# Reading a minibinder interface, substitution by substitution

The starting design is a helical minibinder of 92 residues that sits against several loops and the N-terminal region of its target, a bacterial metallophosphoesterase.

Target: MWMRRSLIAAGILGASSGAYGFGYSPTSGPAVARYALTPAGWPPGLRVRIAVLADLHAGAPLMTAERVAGIVDATNALTPDMVLLLGDYGPVSLLVRAPYRPAEIAPILGRLRAPLGRFCVSGNHDWWEDPEVMARRSREPEWLRQLRIAGIRPLQNAATRLPQGFWIAGIDSQIAYQWNRGADDLPGALAAITDDAPVILMAHEPDIFATMPDRVALTLCGHTHGGQVRILGYSPRVPSRYGNRYAYGLVEEGRRRLIVSGGLGTSKIPVRFGVPPEIVEVTLG

Starting design: MTEYLKKDIVFVFKKMVEALENMGELTDDEKKVYEILKDFLDKYEGGMSFDEAYDEFYDKLHADPAYVLVFIMLYFQLDPNIDEEFHEELYQ

Folding the sequences together gives this model.
Amino acid sequence: MWMRRSLIAAGILGASSGAYGFGYSPTSGPAVARYALTPAGWPPGLRVRIAVLADLHAGAPLMTAERVAGIVDATNALTPDMVLLLGDYGPVSLLVRAPYRPAEIAPILGRLRAPLGRFCVSGNHDWWEDPEVMARRSREPEWLRQLRIAGIRPLQNAATRLPQGFWIAGIDSQIAYQWNRGADDLPGALAAITDDAPVILMAHEPDIFATMPDRVALTLCGHTHGGQVRILGYSPRVPSRYGNRYAYGLVEEGRRRLIVSGGLGTSKIPVRFGVPPEIVEVTLG
Amino acid sequence: MTEYLKKDIVFVFKKMVEALENMGELTDDEKKVYEILKDFLDKYEGGMSFDEAYDEFYDKLHADPAYVLVFIMLYFQLDPNIDEEFHEELYQ
């Protein structure tokens, strides 16, 4: 055990030194990770371009408010039809210097432009860091409240039908209260769906995909940061019960499709190697 | 900084100190990081505000890039379940 952890630590140290000393992979302008697919039952002739932002973790020195604004500009430059925000908006780093309050960042995100709508879900940290929801005095995390005020619609175990002939759904964090006790209610979200139009579902954690019904054509997730360190398609440390299976990218299981974003910020340690910050662009059609 | 994040930082720093105390012979950089972490915990637990103690910690750790690298390496040597452990302790 000690020898294996030392070998992993040595590899991470090499990546950290390069990233830290040469202007960080975490501070470069975001890459655009592009996917194209036709969900089951997709309306013929409909093309929808979705920009997906995940795991922002706003907080100086790495994810400054200025950098968040730059990400908004980069996203708008893609001219997406729709923007989806997948949770974990606030700082989690052990080395954060200037954390931001939701009211400081949400208005910046409110500048995102998407003619078909802007929607969001919460991540686990949006619950854990909010004493009102953790004490069960509220079910709306402050980050979602501020995003709603900024014009970005939260979907908390809910679904909405677009006139173009598809549904956007969202569930709350699967570990909102504890690792085995979430605030998610997938059956409740799906119960709001009244026809056979395809369903695109937002879920912060990818673990729900293991039991996702065929009714959901595409699941969009974040949370893992692609493991933050990823070497030749392998991430040594993935915050998922399924490890590398749901760590990053497009996953196909039967008729079900999952896309796991590598995210924009970093988790507790400000390191990225092999998984640069990314905006995900999904073209459905 | 939220109360959750402050408690998380304190919890993880305590685990880092414990790990360093249970290691064999420390390098000079590891000894320095140990001193920096202990100084933070002693000051905070002795009544200094979190923000003041953390700002001092942050400046001391960033005085040398080697200290930041040791800190990062130390985190990855901790139990990979540390986040779950913290959450269970916080919300039992």
């Amino acid at each position: 055990m000690w020898m294996r952890r030392s070998l992993i630590a040595a590899g991470i140290l090499g990546a950290s030194s390069g990233a830290y000393g040469f202007g960080y992979s975490p501070t470069s302008g975001p890459a655009v990770a592009r996917y194209a697919l036709t969900p089951a039952g997709w309306p013929p002739g409909l093309r929808v371009r979705i920009a997906v932002l995940a795991d922002l973790h706003a907080g100086a020195p790495l994810m400054t408010a200025e950098r968040v604004a730059g990400i908004v500009d980069a996203t708008n430059a893609l001219t997406p039809d729709m923007v989806l925000l997948l949770g974990d908006y606030g700082p989690v780093s052990l080395l954060v210097r200037a954390p931001y309050r939701p009211a400081e960042i949400a208005p910046i995100l409110g500048r995102l432009r998407a003619p078909l709508g802007r929607f969001c879900v919460s991540g686990n940290h949006d619950w854990w860091e909010d004493p009102e929801v953790m004490a069960r005095r509220s079910r709306e995390p402050e980050w979602l409240r501020q995003l709603r005020i900024a014009g970005i619609r939260p979907l908390q175990n809910a679904a909405t039908r677009l006139p173009q002939g598809f549904w956007i759904a969202g569930i709350d964090s699967q570990i909102a209260y504890q690792w085995n006790r979430g605030a998610d209610d997938l059956p409740g979200a799906l119960a709001a769906i009244t026809d056979d139009a395809p369903v695109i579902l937002m879920a912060h954690e990818p673990d729900i995909f293991a039991t996702m019904p065929d009714r959901v054509a595409l699941t969009l997730c974040g949370h893992t940061h692609g493991g933050q360190v990823r070497i030749l398609g392998y991430s040594p440390r993935v915050p998922s019960r399924y490890g590398n299976r749901y760590a990053y990218g497009l996953v196909e299981e039967g008729r079900r499709r999952l896309i796991v974003s590598g995210g924009l910020g970093t988790s507790k340690i400000p390191v990225r190697f092999g998984v640069p910050p990314e905006i995900v662009e999904v073209t459905l059609g | 900084m939220t109360e959750y994040l402050k408690k998380d930082i304190v919890f993880v720093f305590k685990k880092m100190v414990e790990a360093l105390e249970n290691m064999g012979e420390l390098t000079d950089d590891e000894k320095k990081v140990y001193e920096i972490l202990k100084d933070f915990l002693d000051k905070y637990e002795g009544g200094m505000s979190f923000d003041e103690a953390y700002d001092e910690f942050y400046d001391k750790l960033h005085a040398d890039p080697a200290y930041v690298l040791v800190f990062i390496m130390l985190y990855f040597q901790l139990d990979p379940n540390i986040d779950e452990e913290f959450h269970e302790e916080l919300y039992q």

Binder helices 1, 3 and 4 gather around the target loop carrying Leu94, Leu95 and Arg97. Helix 4 also meets target Leu13 and Ile269, while helix 5 lies against target Trp128, Gln178 and Trp179. All structures and binding effects here are computed, not measured. Each step is compared with the baseline, the best design so far.

## 1. Met73→Val and Pro80→Tyr

Met73 rests on target Leu13, and loop residue Pro80 grazes target Arg5 and Arg237. What follows from shrinking one and enlarging the other?

Prediction: The pair is predicted to be neutral and is not kept. Val73 still reaches target Leu13, and Tyr80 meets target Arg4 and Arg237.

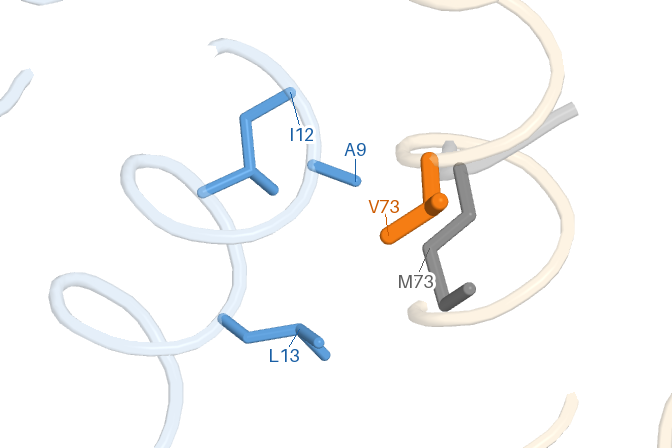
Met73→Val, with the old side chain gray, the new one orange, and target Ala9, Ile12 and Leu13 blue. The close-ups each come from a single predicted structure, whose polar contacts are dashed; the text goes by what most predictions agree on, which may be fewer bonds.

## 2. Met1→Gly, Gln77→Ala, Leu78→Phe and Pro80→Asp

Met1 touches target Val96. The Gln77 backbone hydrogen-bonds to target Arg5, which Leu78 and Pro80 only brush. How much do these positions matter?

Prediction: The calculation strongly disfavors the set, so the baseline stays. No reliable pose emerges, leaving no contacts to explain why.

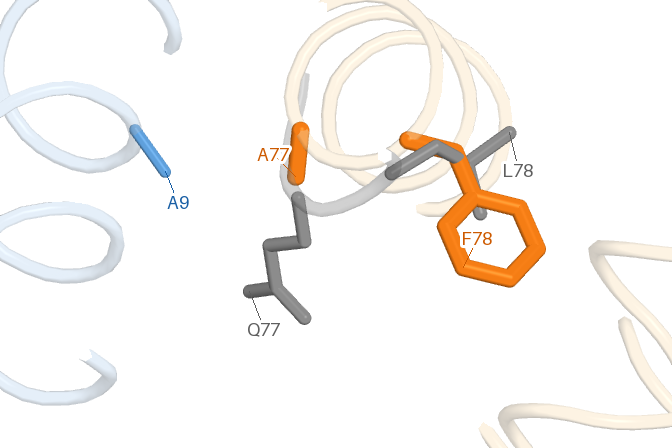
Gln77→Ala and Leu78→Phe near target Ala9, with the variant laid onto the earlier pose.

## 3. Phe57→Leu and Tyr58→Glu

Both helix 3 rings lie against target Leu95, and Tyr58 also meets target Arg97. Can a smaller hydrophobe and an acid replace them?

Prediction: The modelled interaction gets much weaker. Glu58 forms a salt bridge with target Arg97, but neither new residue holds target Leu95, and the pose shifts. The added charge pair probably cannot repay the lost nonpolar burial.

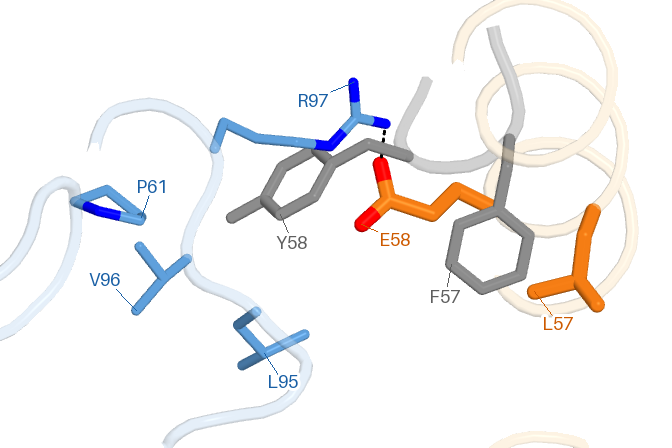
Phe57→Leu and Tyr58→Glu beside target Leu95, Val96 and Arg97.

## 4. Leu69→Ala and Phe71→Leu

On helix 4, Leu69 touches target Leu13 and Ser16, while Phe71 spans target Leu94, Leu95 and Ile269. What does trimming both do?

Prediction: It is predicted to be tolerated, and the baseline is unchanged. Ala69 retains target Leu13, and Leu71 retains target Leu95. New hydrogen bonds from the binder backbone to target Arg237 may offset the reduced packing.

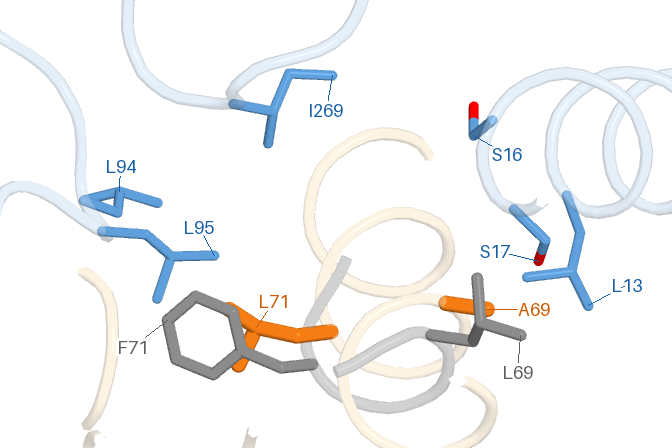
Leu69→Ala and Phe71→Leu with target Leu13, Leu94, Leu95 and Ile269.

## 5. His87→Gln and Glu88→Asp

On helix 5, His87 contacts target Trp128 and Gln178 and bonds to the target backbone at Tyr177. Glu88 has no lasting partner. Will these modest substitutions register?

Prediction: The pair is favored by the calculation and enters the baseline. Gln87 keeps the packing and bonds instead to the backbone of target Trp179. Asp88 hydrogen-bonds to target Gln178 and Trp179. The shorter acid may be better placed, though neither substitution is tested alone.

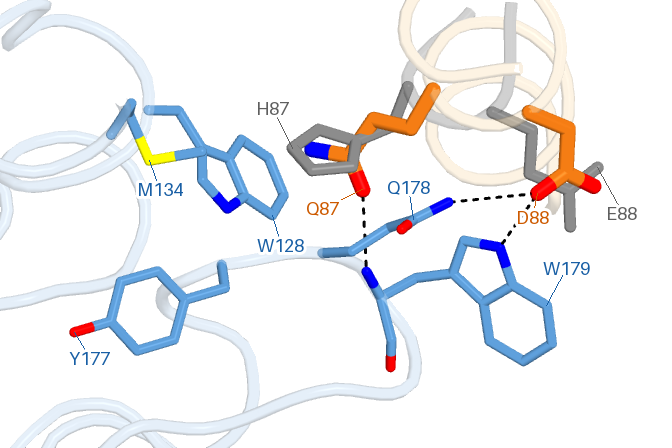
His87→Gln and Glu88→Asp near target Trp128, Tyr177, Gln178 and Trp179.

## 6. Tyr4→Val

Tyr4, on helix 1, leans against target Trp128 and Glu129. Will a compact, branched side chain serve?

Prediction: Valine is predicted to be severely damaging. It touches target Glu129 but no longer reaches Trp128, suggesting that contact between the aromatic rings anchors this end of the binder.

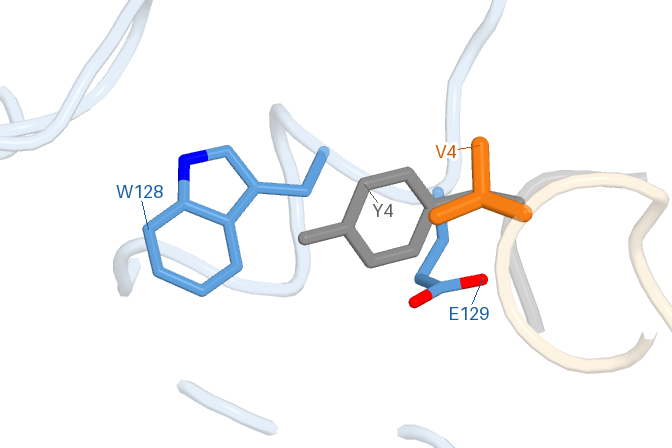
Tyr4→Val beside target Trp128 and Glu129.

## 7. Leu5→His

Neighboring Leu5 touches target Val92. What happens when a polar ring takes its place?

Prediction: The modelled interaction gets stronger, and His5 is carried forward. It contacts target Pro91 and Val92 and hydrogen-bonds to the target backbone at Val92 and Ser93. Histidine likely suits this loop because it both packs and engages backbone groups, to which leucine's side chain cannot bond.

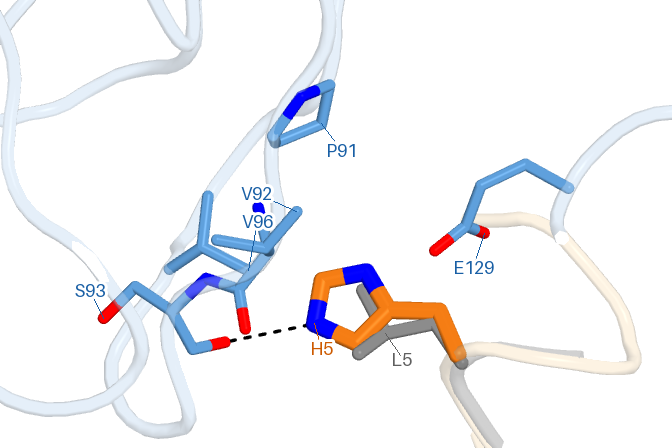
Leu5→His with target Pro91, Val92 and Ser93.

## 8. Phe76→Leu

Phe76, on helix 4, meets target Ile12 and Arg237, and its backbone bonds to that arginine. Does the ring matter?

Prediction: The calculation has no clear preference, so Phe76 stays. Leu76 preserves the backbone bond and settles against target Ile269, apparently exchanging one nonpolar contact for another.

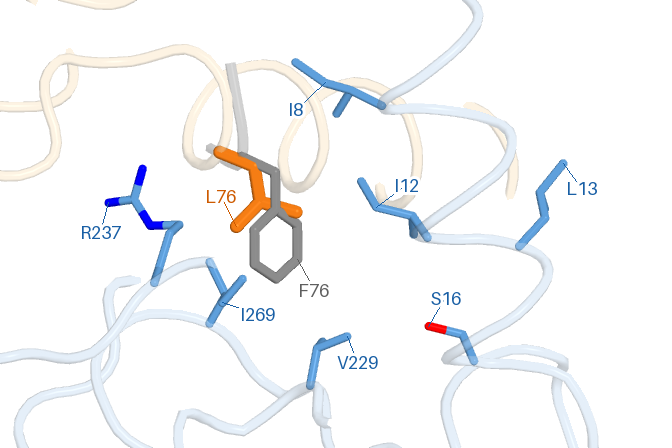
Phe76→Leu among target Ile12, Arg237 and Ile269.

## 9. Ile72→Ser and Met73→Leu

Ile72 lies against target Ile269 and Val271, and Met73 against target Leu13. How does helix 4 fare with less hydrophobic surface?

Prediction: The modelled interaction is about the same, and the pair is set aside. Ser72 touches target Phe22 and Ile269, while Leu73 finds no consistent partner. Gains elsewhere, including binder His62 against target Leu95, may compensate.

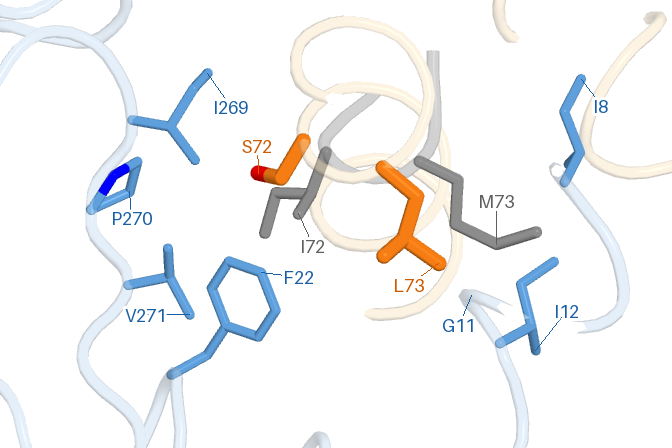
Ile72→Ser and Met73→Leu near target Phe22, Ile269 and Val271.

## 10. Ile9→Arg and Gln77→Leu

Ile9, on helix 1, contacts target Leu94, while Gln77 has no stable contact in this baseline. What comes of making the first charged and the second nonpolar?

Prediction: The pair is predicted to be deleterious. Arg9 keeps target Leu94 and bonds to the backbone of target Ser93, and Leu77 stays unengaged. Binder His5 moves from target Val92 toward Glu129, a rearrangement that may cost more than it gains.

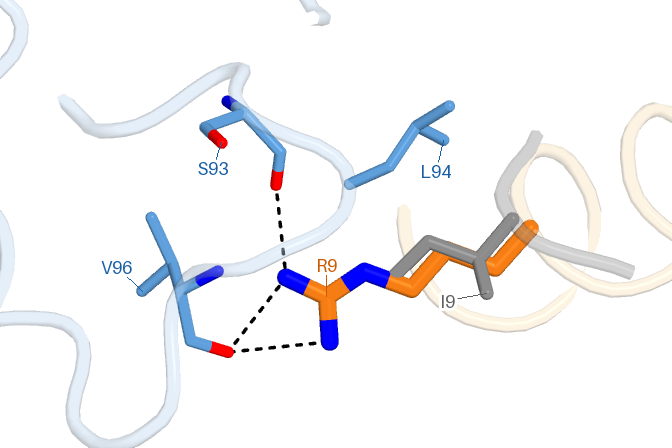
Ile9→Arg beside target Ser93, Leu94 and Val96.

## 11. Asp8→Phe, Met73→Leu, Phe76→Leu and Asp83→Glu

Asp8 on helix 1 and Asp83 on helix 5 both form salt bridges with target Lys268. Met73 touches target Leu13, and Phe76 meets target Ile12 and Arg237. What if all four change?

Prediction: The set is predicted to be beneficial and joins the baseline. Phe8 covers target Leu94 and Lys268, while Glu83 keeps its salt bridge and reaches target Trp128. Leu73 meets target Ala9 and Leu13, and Leu76 meets target Ile269. Both leucines appeared in neutral steps, which hints at Phe8 or Glu83 without isolating either.

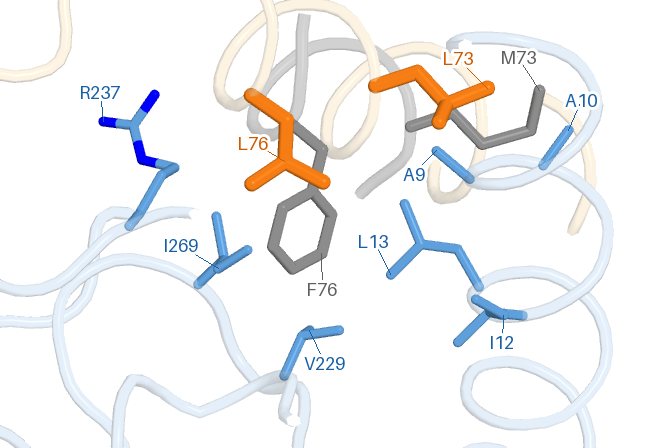
Met73→Leu and Phe76→Leu with target Ala9, Leu13, Arg237 and Ile269.

## 12. His5→Thr, Leu78→Met, Pro80→Met and Gln87→Arg

His5 engages target Pro91 through Ser93, Leu78 and Pro80 sit by target Arg237, and Gln87 meets target Trp128, Gln178 and Trp179. How do substitutions across these patches add up?

Prediction: They are heavily disfavored by the calculation. Both methionines engage target Arg237, but Thr5 leaves the target loop for Glu129. Arg87 bonds to the backbone of target Tyr177, and binder Asp88 loses its hydrogen bonds. The losses on helices 1 and 5 are plausible causes.

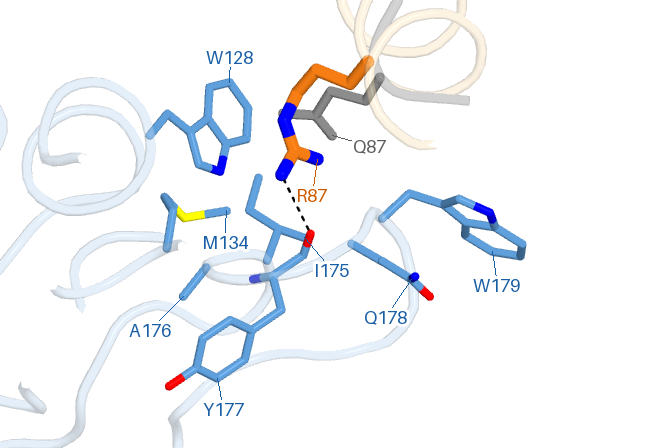
Gln87→Arg near target Trp128, Tyr177, Gln178 and Trp179.

## 13. Tyr54→Gln and Asp79→Glu

Tyr54, on helix 3, hydrogen-bonds to the target backbone at Leu94 and Val96. Asp79 skims target Arg237. Can other polar residues do these jobs?

Prediction: The modelled interaction gets weaker. Gln54 bonds only to target Val96, binder Phe57 loses target Leu95, and Glu79 remains peripheral. The rigid tyrosine may help seat helix 3 against the loop.

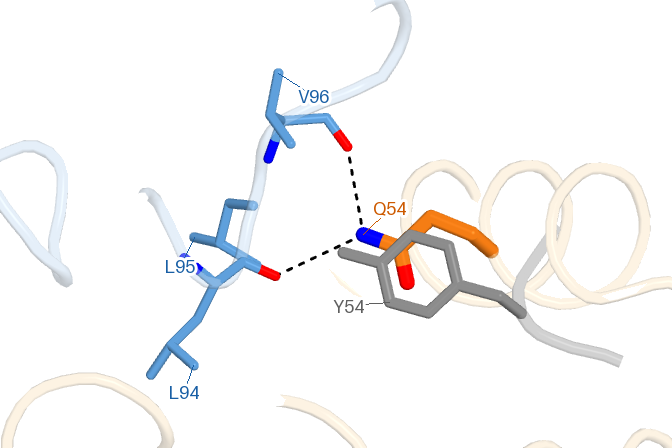
Tyr54→Gln beside target Leu94, Leu95 and Val96.

## 14. Phe13→Gln, Asp59→Ala, Glu83→Met and Asp88→Glu

Phe13 brushes target Leu94. Asp59 and Glu83 pair with target Arg97 and Lys268, respectively, and Asp88 bonds to target Gln178 and Trp179. What does this change in polarity bring?

Prediction: It is predicted to be highly deleterious. Both salt bridges vanish, Glu88 merely grazes target Trp179, and Gln13 has no lasting contact. Lost charge pairing and hydrogen bonding probably contribute, in shares that cannot be separated.

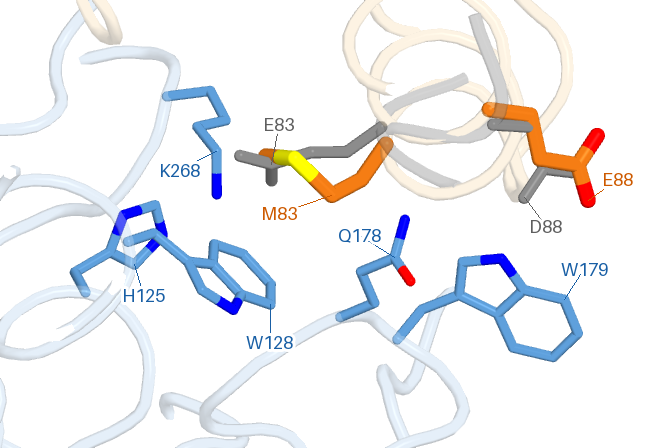
Glu83→Met and Asp88→Glu with target Trp128, Gln178, Trp179 and Lys268.

## 15. Ile9→Val, Tyr58→Phe, Phe71→Tyr and Gln77→Thr

Ile9, Tyr58 and Phe71 surround the target stretch from Leu94 to Arg97, and Gln77 lightly touches target Trp2 and Ser6. How do similar side chains compare?

Prediction: The modelled interaction gets far weaker. Val9 and Phe58 stay on that loop and Thr77 meets target Trp2, but the pose shifts, and binder Tyr71 and Tyr75 lose target Leu94. A new hydroxyl at position 71 might unsettle this nonpolar cluster, though no variant tests it alone.

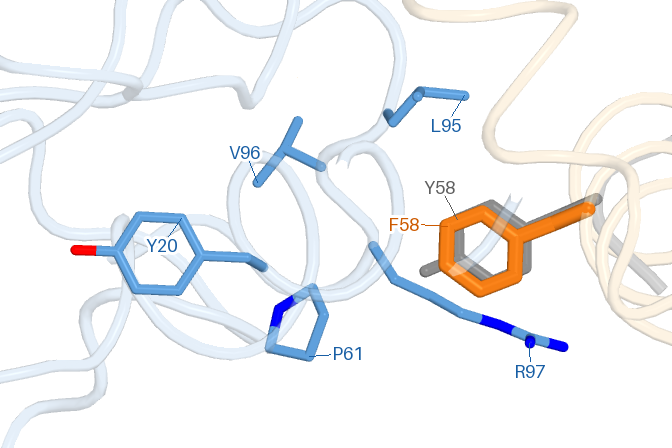
Tyr58→Phe near target Pro61, Leu95 and Arg97.

## What this target wants

The best design carries the substitutions from steps 5, 7 and 11, and the calculation favors it greatly over the start.

Final design: MTEYHKKFIVFVFKKMVEALENMGELTDDEKKVYEILKDFLDKYEGGMSFDEAYDEFYDKLHADPAYVLVFILLYLQLDPNIEEEFQDELYQ

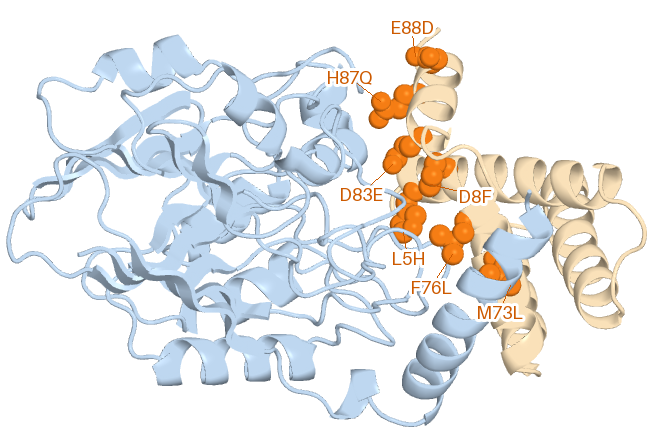
The final complex, with the target pale blue, the binder pale orange, and side chains that differ from the start as orange spheres.

The predictions favor enclosing target Leu94 and Leu95 with aromatic and nonpolar side chains, including binder Phe8, Ile9, Phe57, Tyr58, Phe71 and Tyr75, while His5 and Tyr54 hydrogen-bond to that loop's backbone. They also favor an aromatic residue at binder position 4 against target Trp128, acids facing target Arg97 and Lys268, and the binder's Gln87 and Asp88 together beside target Gln178 and Trp179.

Binder positions 69, 72, 73 and 76 appear more forgiving. The calculations advise against uncovering target Leu95 or Trp128, stripping the polar contacts of helix 5, or assuming that several conservative substitutions will preserve the pose.